A nanobody against an Actinomycetes VOC family protein

This site on a VOC family protein from Actinomycetes posed a mixed chemical problem. A binder had to cover leucine and tyrosine side chains while satisfying the polar side chains and backbone groups beside them. The structures and outcomes described here were predicted by a structural model and, although plausible, were not verified by experiment.

Target sequence: MGPLADAEVVAFVPSSDLTRSGKFFAEVLGLTIVEATLYAVVARGAGTTVRITLVNELAPQPFTVLGWVVPDIGRAVADLTEHGVVFLRYPGMPQDVAGVWASPSGDKVAWFADPDGNVLSLTEFAGQLVTGAC

Starting nanobody: EVQLVESGGGLVQPGGSLRLSCAASDYTSSILGIGWYRQAPGKGREFVAAIYRNGGTLYADSVKGRFTISRDNSKNTVYLQMNSLRAEDTAVYYCAAALRSIEGPDYWGQGTQVTVSS

Backbone model:
């Protein structure tokens, strides 16, 4: 048994404005705020804890720092767009009009940003349809 | 190094008001936020309120609408205005400052007693 095999993962997301980030994760993404302190706001979703951590300066990087697996990416994109999310478009990437990219394997991905510019993602795995046939 | 000095605690009747002050010595631009925690007898320290470098504020649900945190940058002082005080607000109030974001305040004051009793 590996030392962390049964441990829950905590995701850390940097923020320069805990109030703004907390509102985004709660009101736009629908997570539950379970703690607020001087250093962090803690949000909880399905089986995952997201610790939104105060930092002095933030230089967001051009890769996904946190993502969700969703059963229907079209619905998820529509719902988040209705809540004001603008999905990212990358030059040269064959994304549809809503910003969804379909890989050759059939996995689908869409990217957006939190208020600090941290890149977030949604993924619908093509294998979900296969695994769902159990 | 940052030293934090609280003042303004005391005895007050229910429904009354107090204003706590936290003066920061050697204040630097590296302080990300200053806030207040409180500890009632037999309990752990509880977050009360914070004010951040960008002016944003955060409050515990138990004090929203009654307490207001503010800052005077010219005096490097943070204030906690405590209105509509209740017996359950009785505690030692600690000023705390954060320079790092990982697990807790980097600096604490020595605390100031607030007692709400009739």

Numbering ran sequentially along each chain, not by an antibody scheme. At the start, binder Tyr37, Phe47, Ala50, Tyr52 and Ala98 surrounded target Leu38. CDR1 lay against target Leu54 to Asn56, CDR2 reached target Asp17 and Thr19, and CDR3 met target Tyr39. Every edit was made on the best nanobody so far, called the reference.

1. Glutamine in place of Leu32, with aspartate in place of Ile102, was inferior by the score. Leu32 had rested against target Leu54, Val55 and Asn56, whereas glutamine kept only Asn56, adding a hydrogen bond to it. Binder Asp102 newly touched target Thr53. The lost nonpolar contact may have outweighed these gains, though neither edit was isolated.

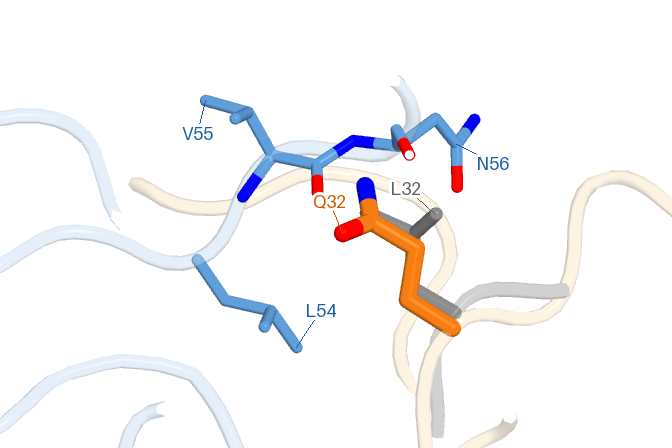
Glutamine (orange) in place of Leu32 (gray), with target Leu54, Val55 and Asn56 (blue). These views use one predicted model apiece and draw its polar contacts as dashes; the text goes by what most predictions agree on, which may be fewer bonds.

2. Tyrosine in place of Leu58 and phenylalanine in place of Arg100 were together computed to be strongly unfavorable. Leu58 had grazed target Thr19, Ala36, Thr37 and Val41, and Arg100 had lacked a stable partner. The design could not be placed reliably on the target, so crowding by the tyrosine ring remained a conjecture.

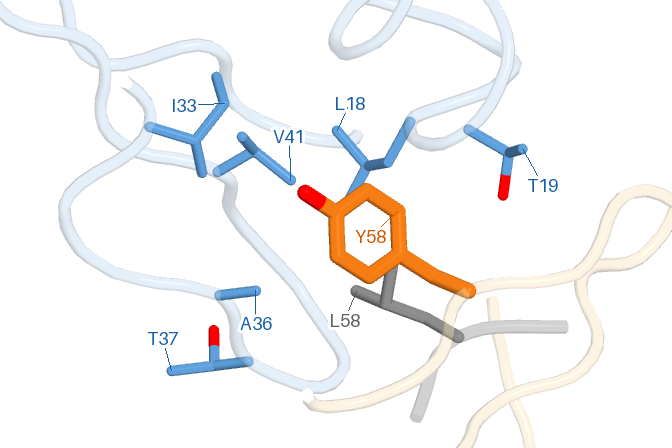
Tyrosine in place of Leu58, with target Leu18, Thr19, Ala36, Thr37 and Val41.

3. With isoleucine in place of Gly104 and tryptophan in place of Pro105, the design was far inferior by the score. The glycine backbone had hydrogen-bonded to target Tyr39, and the proline had lain against it. No dependable arrangement emerged afterward, perhaps because the loop's shape relied on glycine's flexibility or proline's constraint.

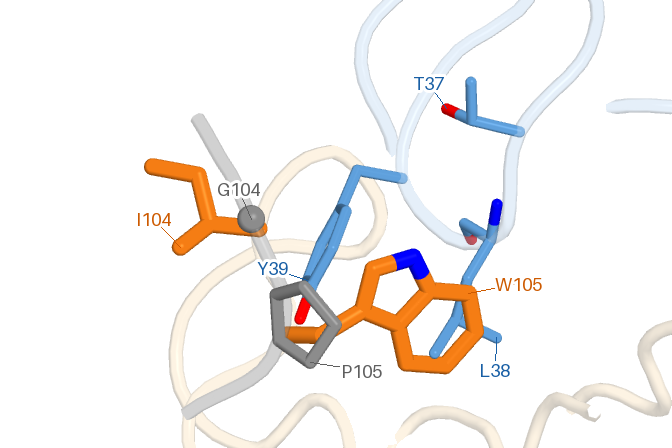
Isoleucine and tryptophan in place of Gly104 and Pro105, overlaid on the reference pose near target Leu38 and Tyr39.

4. Tyrosine in place of Gly33, paired with lysine in place of Arg100, was computed to be highly unfavorable. Gly33 had just brushed target Leu38, Arg100 had held no lasting contact, and the new complex was uncertain. Since lysine preserved the positive charge, the added ring seemed the likelier cause.

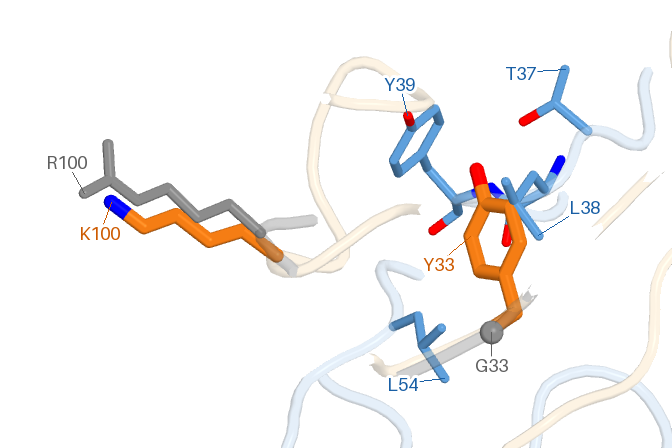
Tyrosine and lysine in place of Gly33 and Arg100, overlaid on the reference pose near target Leu38, Tyr39 and Leu54.

5. Aspartate in place of Gly104, alone, left the design far inferior by the score. The reference had a backbone hydrogen bond from this position to target Tyr39, but the edited binder had no trustworthy placement. In this version of CDR3, a charged side chain may have disturbed the loop's conformation.

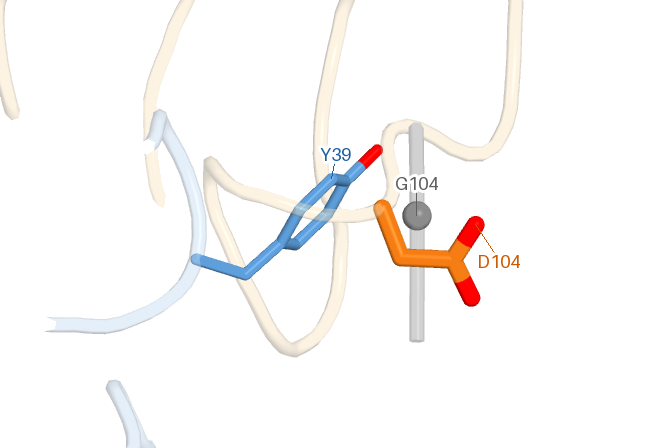
Aspartate in place of Gly104, overlaid on the reference pose beside target Tyr39.

6. Glutamate in place of Arg100 and lysine in place of Ile102 were computed to be favorable, and both entered the reference. Neither old residue had engaged the target steadily, nor did Lys102, and Glu100 only skimmed target Asn56. Target Tyr39 gained a hydrogen bond to the backbone of binder Glu103 and lost contact with binder Ala98. This suggested an indirect benefit from a rearranged CDR3.

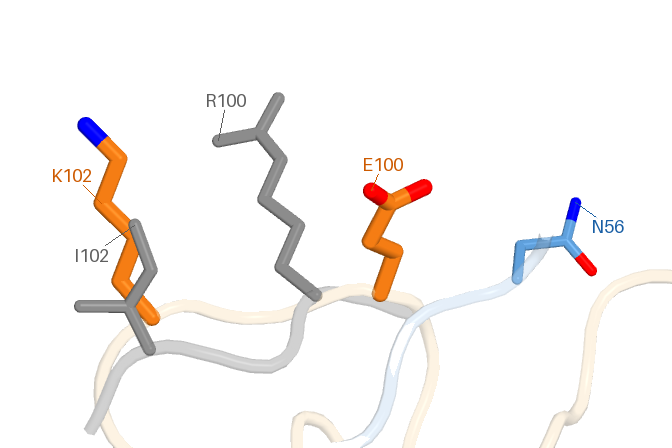
Glutamate and lysine in place of Arg100 and Ile102, with target Asn56.

7. The design with valine in place of Leu32 and proline in place of Gly33 was far inferior by the score. The shorter valine lost leucine's contacts with target Leu54 and Asn56. Proline pressed against target Leu38 and Leu54, where glycine had only grazed Leu38, but binder Tyr37 lost its hydrogen bond to the Leu38 backbone. Either loss could have contributed.

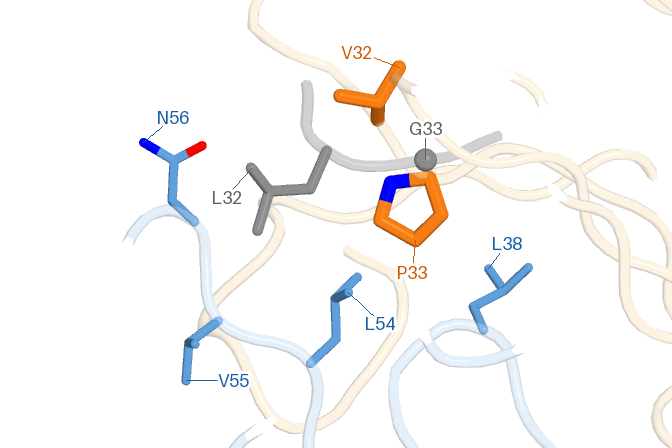
Valine and proline in place of Leu32 and Gly33, with target Leu38, Leu54 and Asn56.

8. Phenylalanine in place of Ile34, alongside tryptophan in place of Gly56, was computed to be very unfavorable. The original residues had lightly touched target Leu38 and Thr19, respectively, and the model found no convincing complex with the aromatic pair. Light contact may not have meant spare room.

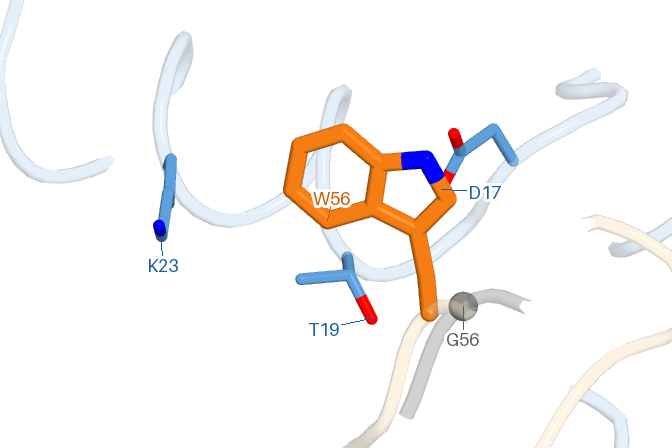
Tryptophan in place of Gly56, with target Asp17, Thr19 and Lys23.

9. Tryptophan in place of Gly33 and lysine in place of Asn54 produced a design far inferior by the score. Gly33 had bordered target Leu38, and Asn54 had hydrogen-bonded to target Asp17. Lysine could in principle pair with that aspartate, but no reliable pose was obtained. Bulk at binder position 33 was again suspect, though unproven.

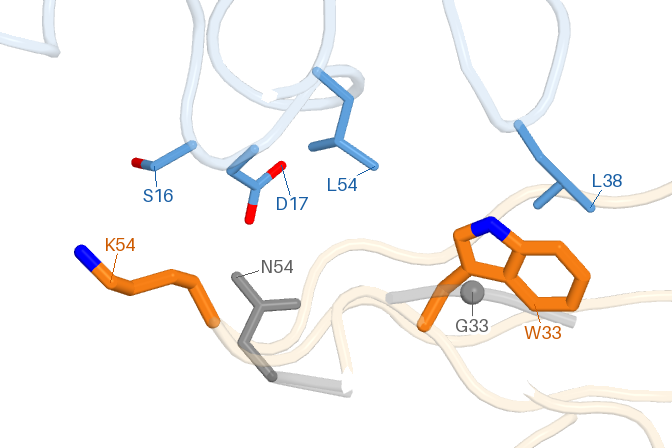
Tryptophan and lysine in place of Gly33 and Asn54, with target Ser16, Asp17, Leu38 and Leu54.

10. Aspartate in place of Gly104, now on the reference carrying Glu100 and Lys102, was about level by the score and was not kept. Glycine had only brushed target Tyr39 here, whereas aspartate hydrogen-bonded to it through the backbone. Tyr39 also gained contacts with binder Ala98 and Lys102, and traded a backbone hydrogen bond from binder Glu103 for one from Leu99. The contrast with design 5 suggested that tolerance depended on the surrounding loop.

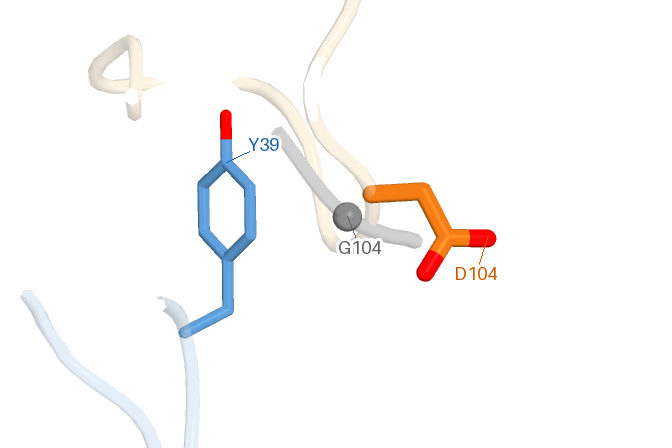
Aspartate in place of Gly104, beside target Tyr39.

11. Alanine in place of Gly56, with glycine in place of Ser101, was superior by the score and became the reference. Binder position 56 shifted its faint contact from target Thr19 to Asp17, while position 101 had no regular partner before or after. Binder Tyr52, Leu58 and Pro105 lost contact with target Leu18, Ala36 and Leu38, respectively. The contacts did not explain the gain.

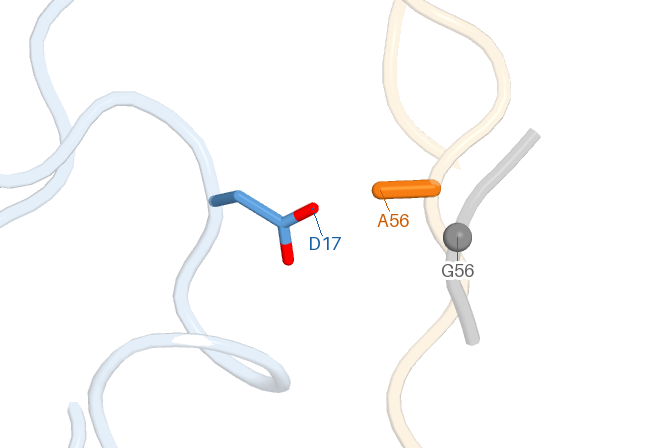
Alanine in place of Gly56, beside target Asp17.

12. Arginine in place of Ala50 was computed to be strongly unfavorable. Alanine had sat in slight contact with target Leu38, and with arginine the binder's position became uncertain. A long, charged side chain probably fitted poorly among the residues enclosing that leucine.

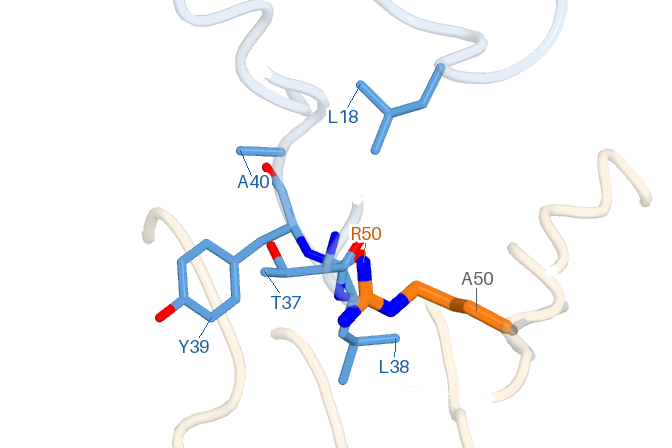
Arginine in place of Ala50, overlaid on the reference pose near target Thr37, Leu38 and Tyr39.

13. With leucine in place of Ile34 and isoleucine in place of Ala98, the design was inferior by the score. Position 34 still grazed target Leu38, and Ile98 reached target Tyr39 as well as alanine's partner, Leu38. Binder Asn54 switched its hydrogen bond from the target Ser16 backbone to Asp17, binder Leu58 moved from target Leu18 to Ala36, and binder Pro105 regained Leu38. The extra bulk may have nudged the whole binder into a poorer position.

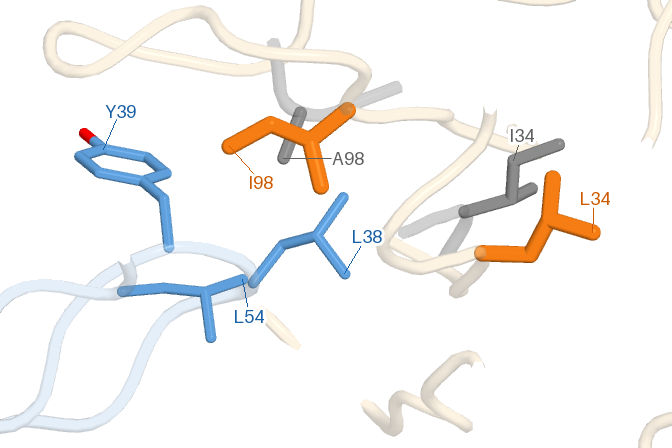
Leucine and isoleucine in place of Ile34 and Ala98, with target Leu38, Tyr39 and Leu54.

14. Aspartate in place of Glu103 was computed to be unfavorable. Glutamate had formed a salt bridge with target Arg51, whereas aspartate merely skimmed target Tyr39. The charge was unchanged, so the side chain, one methylene shorter, probably lacked the reach.

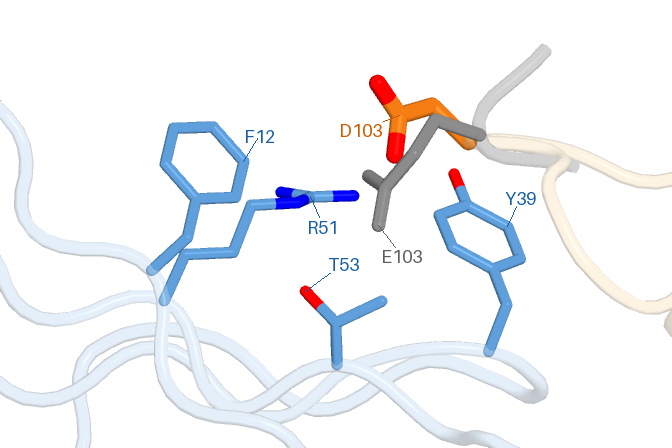
Aspartate in place of Glu103, with target Phe12, Tyr39, Arg51 and Thr53.

15. Aspartate in place of Asn54, combined with phenylalanine in place of Ala98, was far inferior by the score. Asn54 had hydrogen-bonded to the target Ser16 backbone, and Ala98 had rested on target Leu38. The new pose was too uncertain to interpret, leaving both the loss of an amide donor and crowding by the ring plausible.

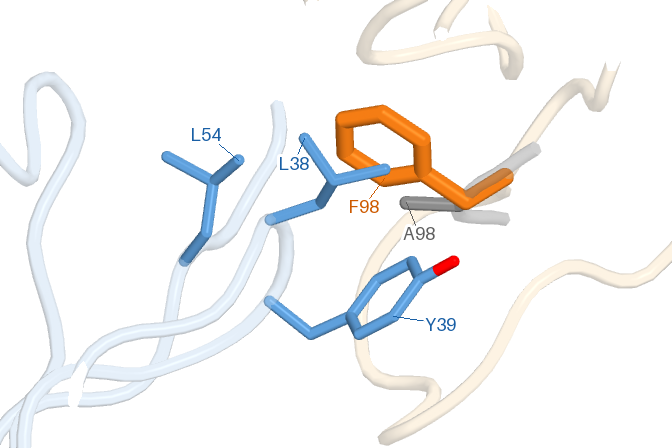
Phenylalanine in place of Ala98, with target Leu38, Tyr39 and Leu54.

16. Methionine in place of Leu32 was computed to be favorable and was kept. It retained target Leu54 and Asn56 but gave up Val55. Elsewhere, binder Ala56 settled against target Asp17, and binder Lys102 against target Tyr39. The flexible, unbranched side chain may have preserved nonpolar contact while letting the binder sit better.

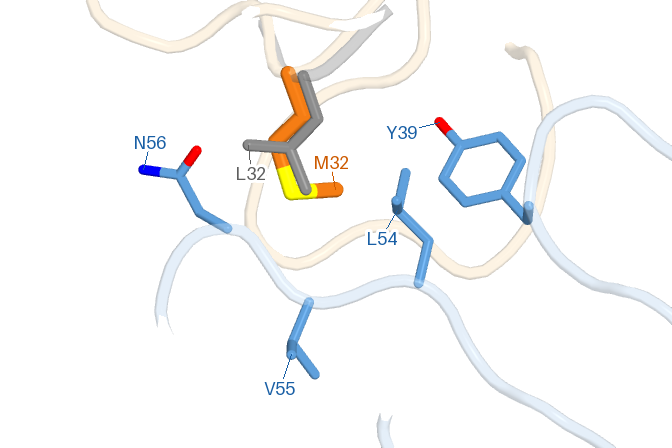
Methionine in place of Leu32, with target Tyr39, Leu54, Val55 and Asn56.

Design 16 was the best overall, far superior to the start by the score, with a confidently predicted interface. It carried Met32, Ala56, Glu100, Gly101 and Lys102.

Final nanobody: EVQLVESGGGLVQPGGSLRLSCAASDYTSSIMGIGWYRQAPGKGREFVAAIYRNGATLYADSVKGRFTISRDNSKNTVYLQMNSLRAEDTAVYYCAAALEGKEGPDYWGQGTQVTVSS

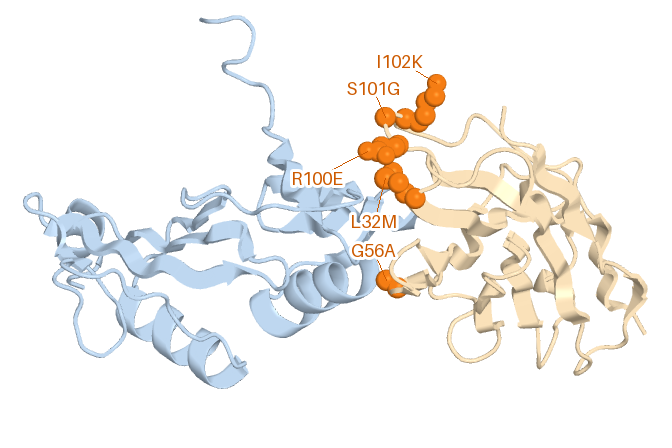
The final complex, with the target pale blue, the binder pale orange and side chains that differed from the start as orange spheres.

The predictions favored a binder built around target Leu38 and Tyr39. Aromatic binder residues Tyr37, Phe47 and Tyr52, none of them varied, enclosed Leu38, and both tyrosines hydrogen-bonded to its backbone. Binder Ala98, Lys102 and Pro105 lay against Tyr39, with backbone hydrogen bonds from binder Leu99 and Gly104. In CDR2, Asn54 and Thr57 supplied hydrogen bonds to target Ser16 and Thr19, while Leu58 covered target Leu18, Thr19 and Val41.

On the binder, the predictions preferred a long, nonpolar side chain at 32 and small residues at 33, 50, 56 and 98, although among those small positions only 50 was tested alone. They also favored glutamate over aspartate at 103, even though its salt bridge was not among the final contacts. Glu100 with Lys102, and Ala56 with Gly101, were supported only as pairs. The computed results argued against adding bulk or charge around target Leu38, and against large side chains at binder positions 104 and 105 together.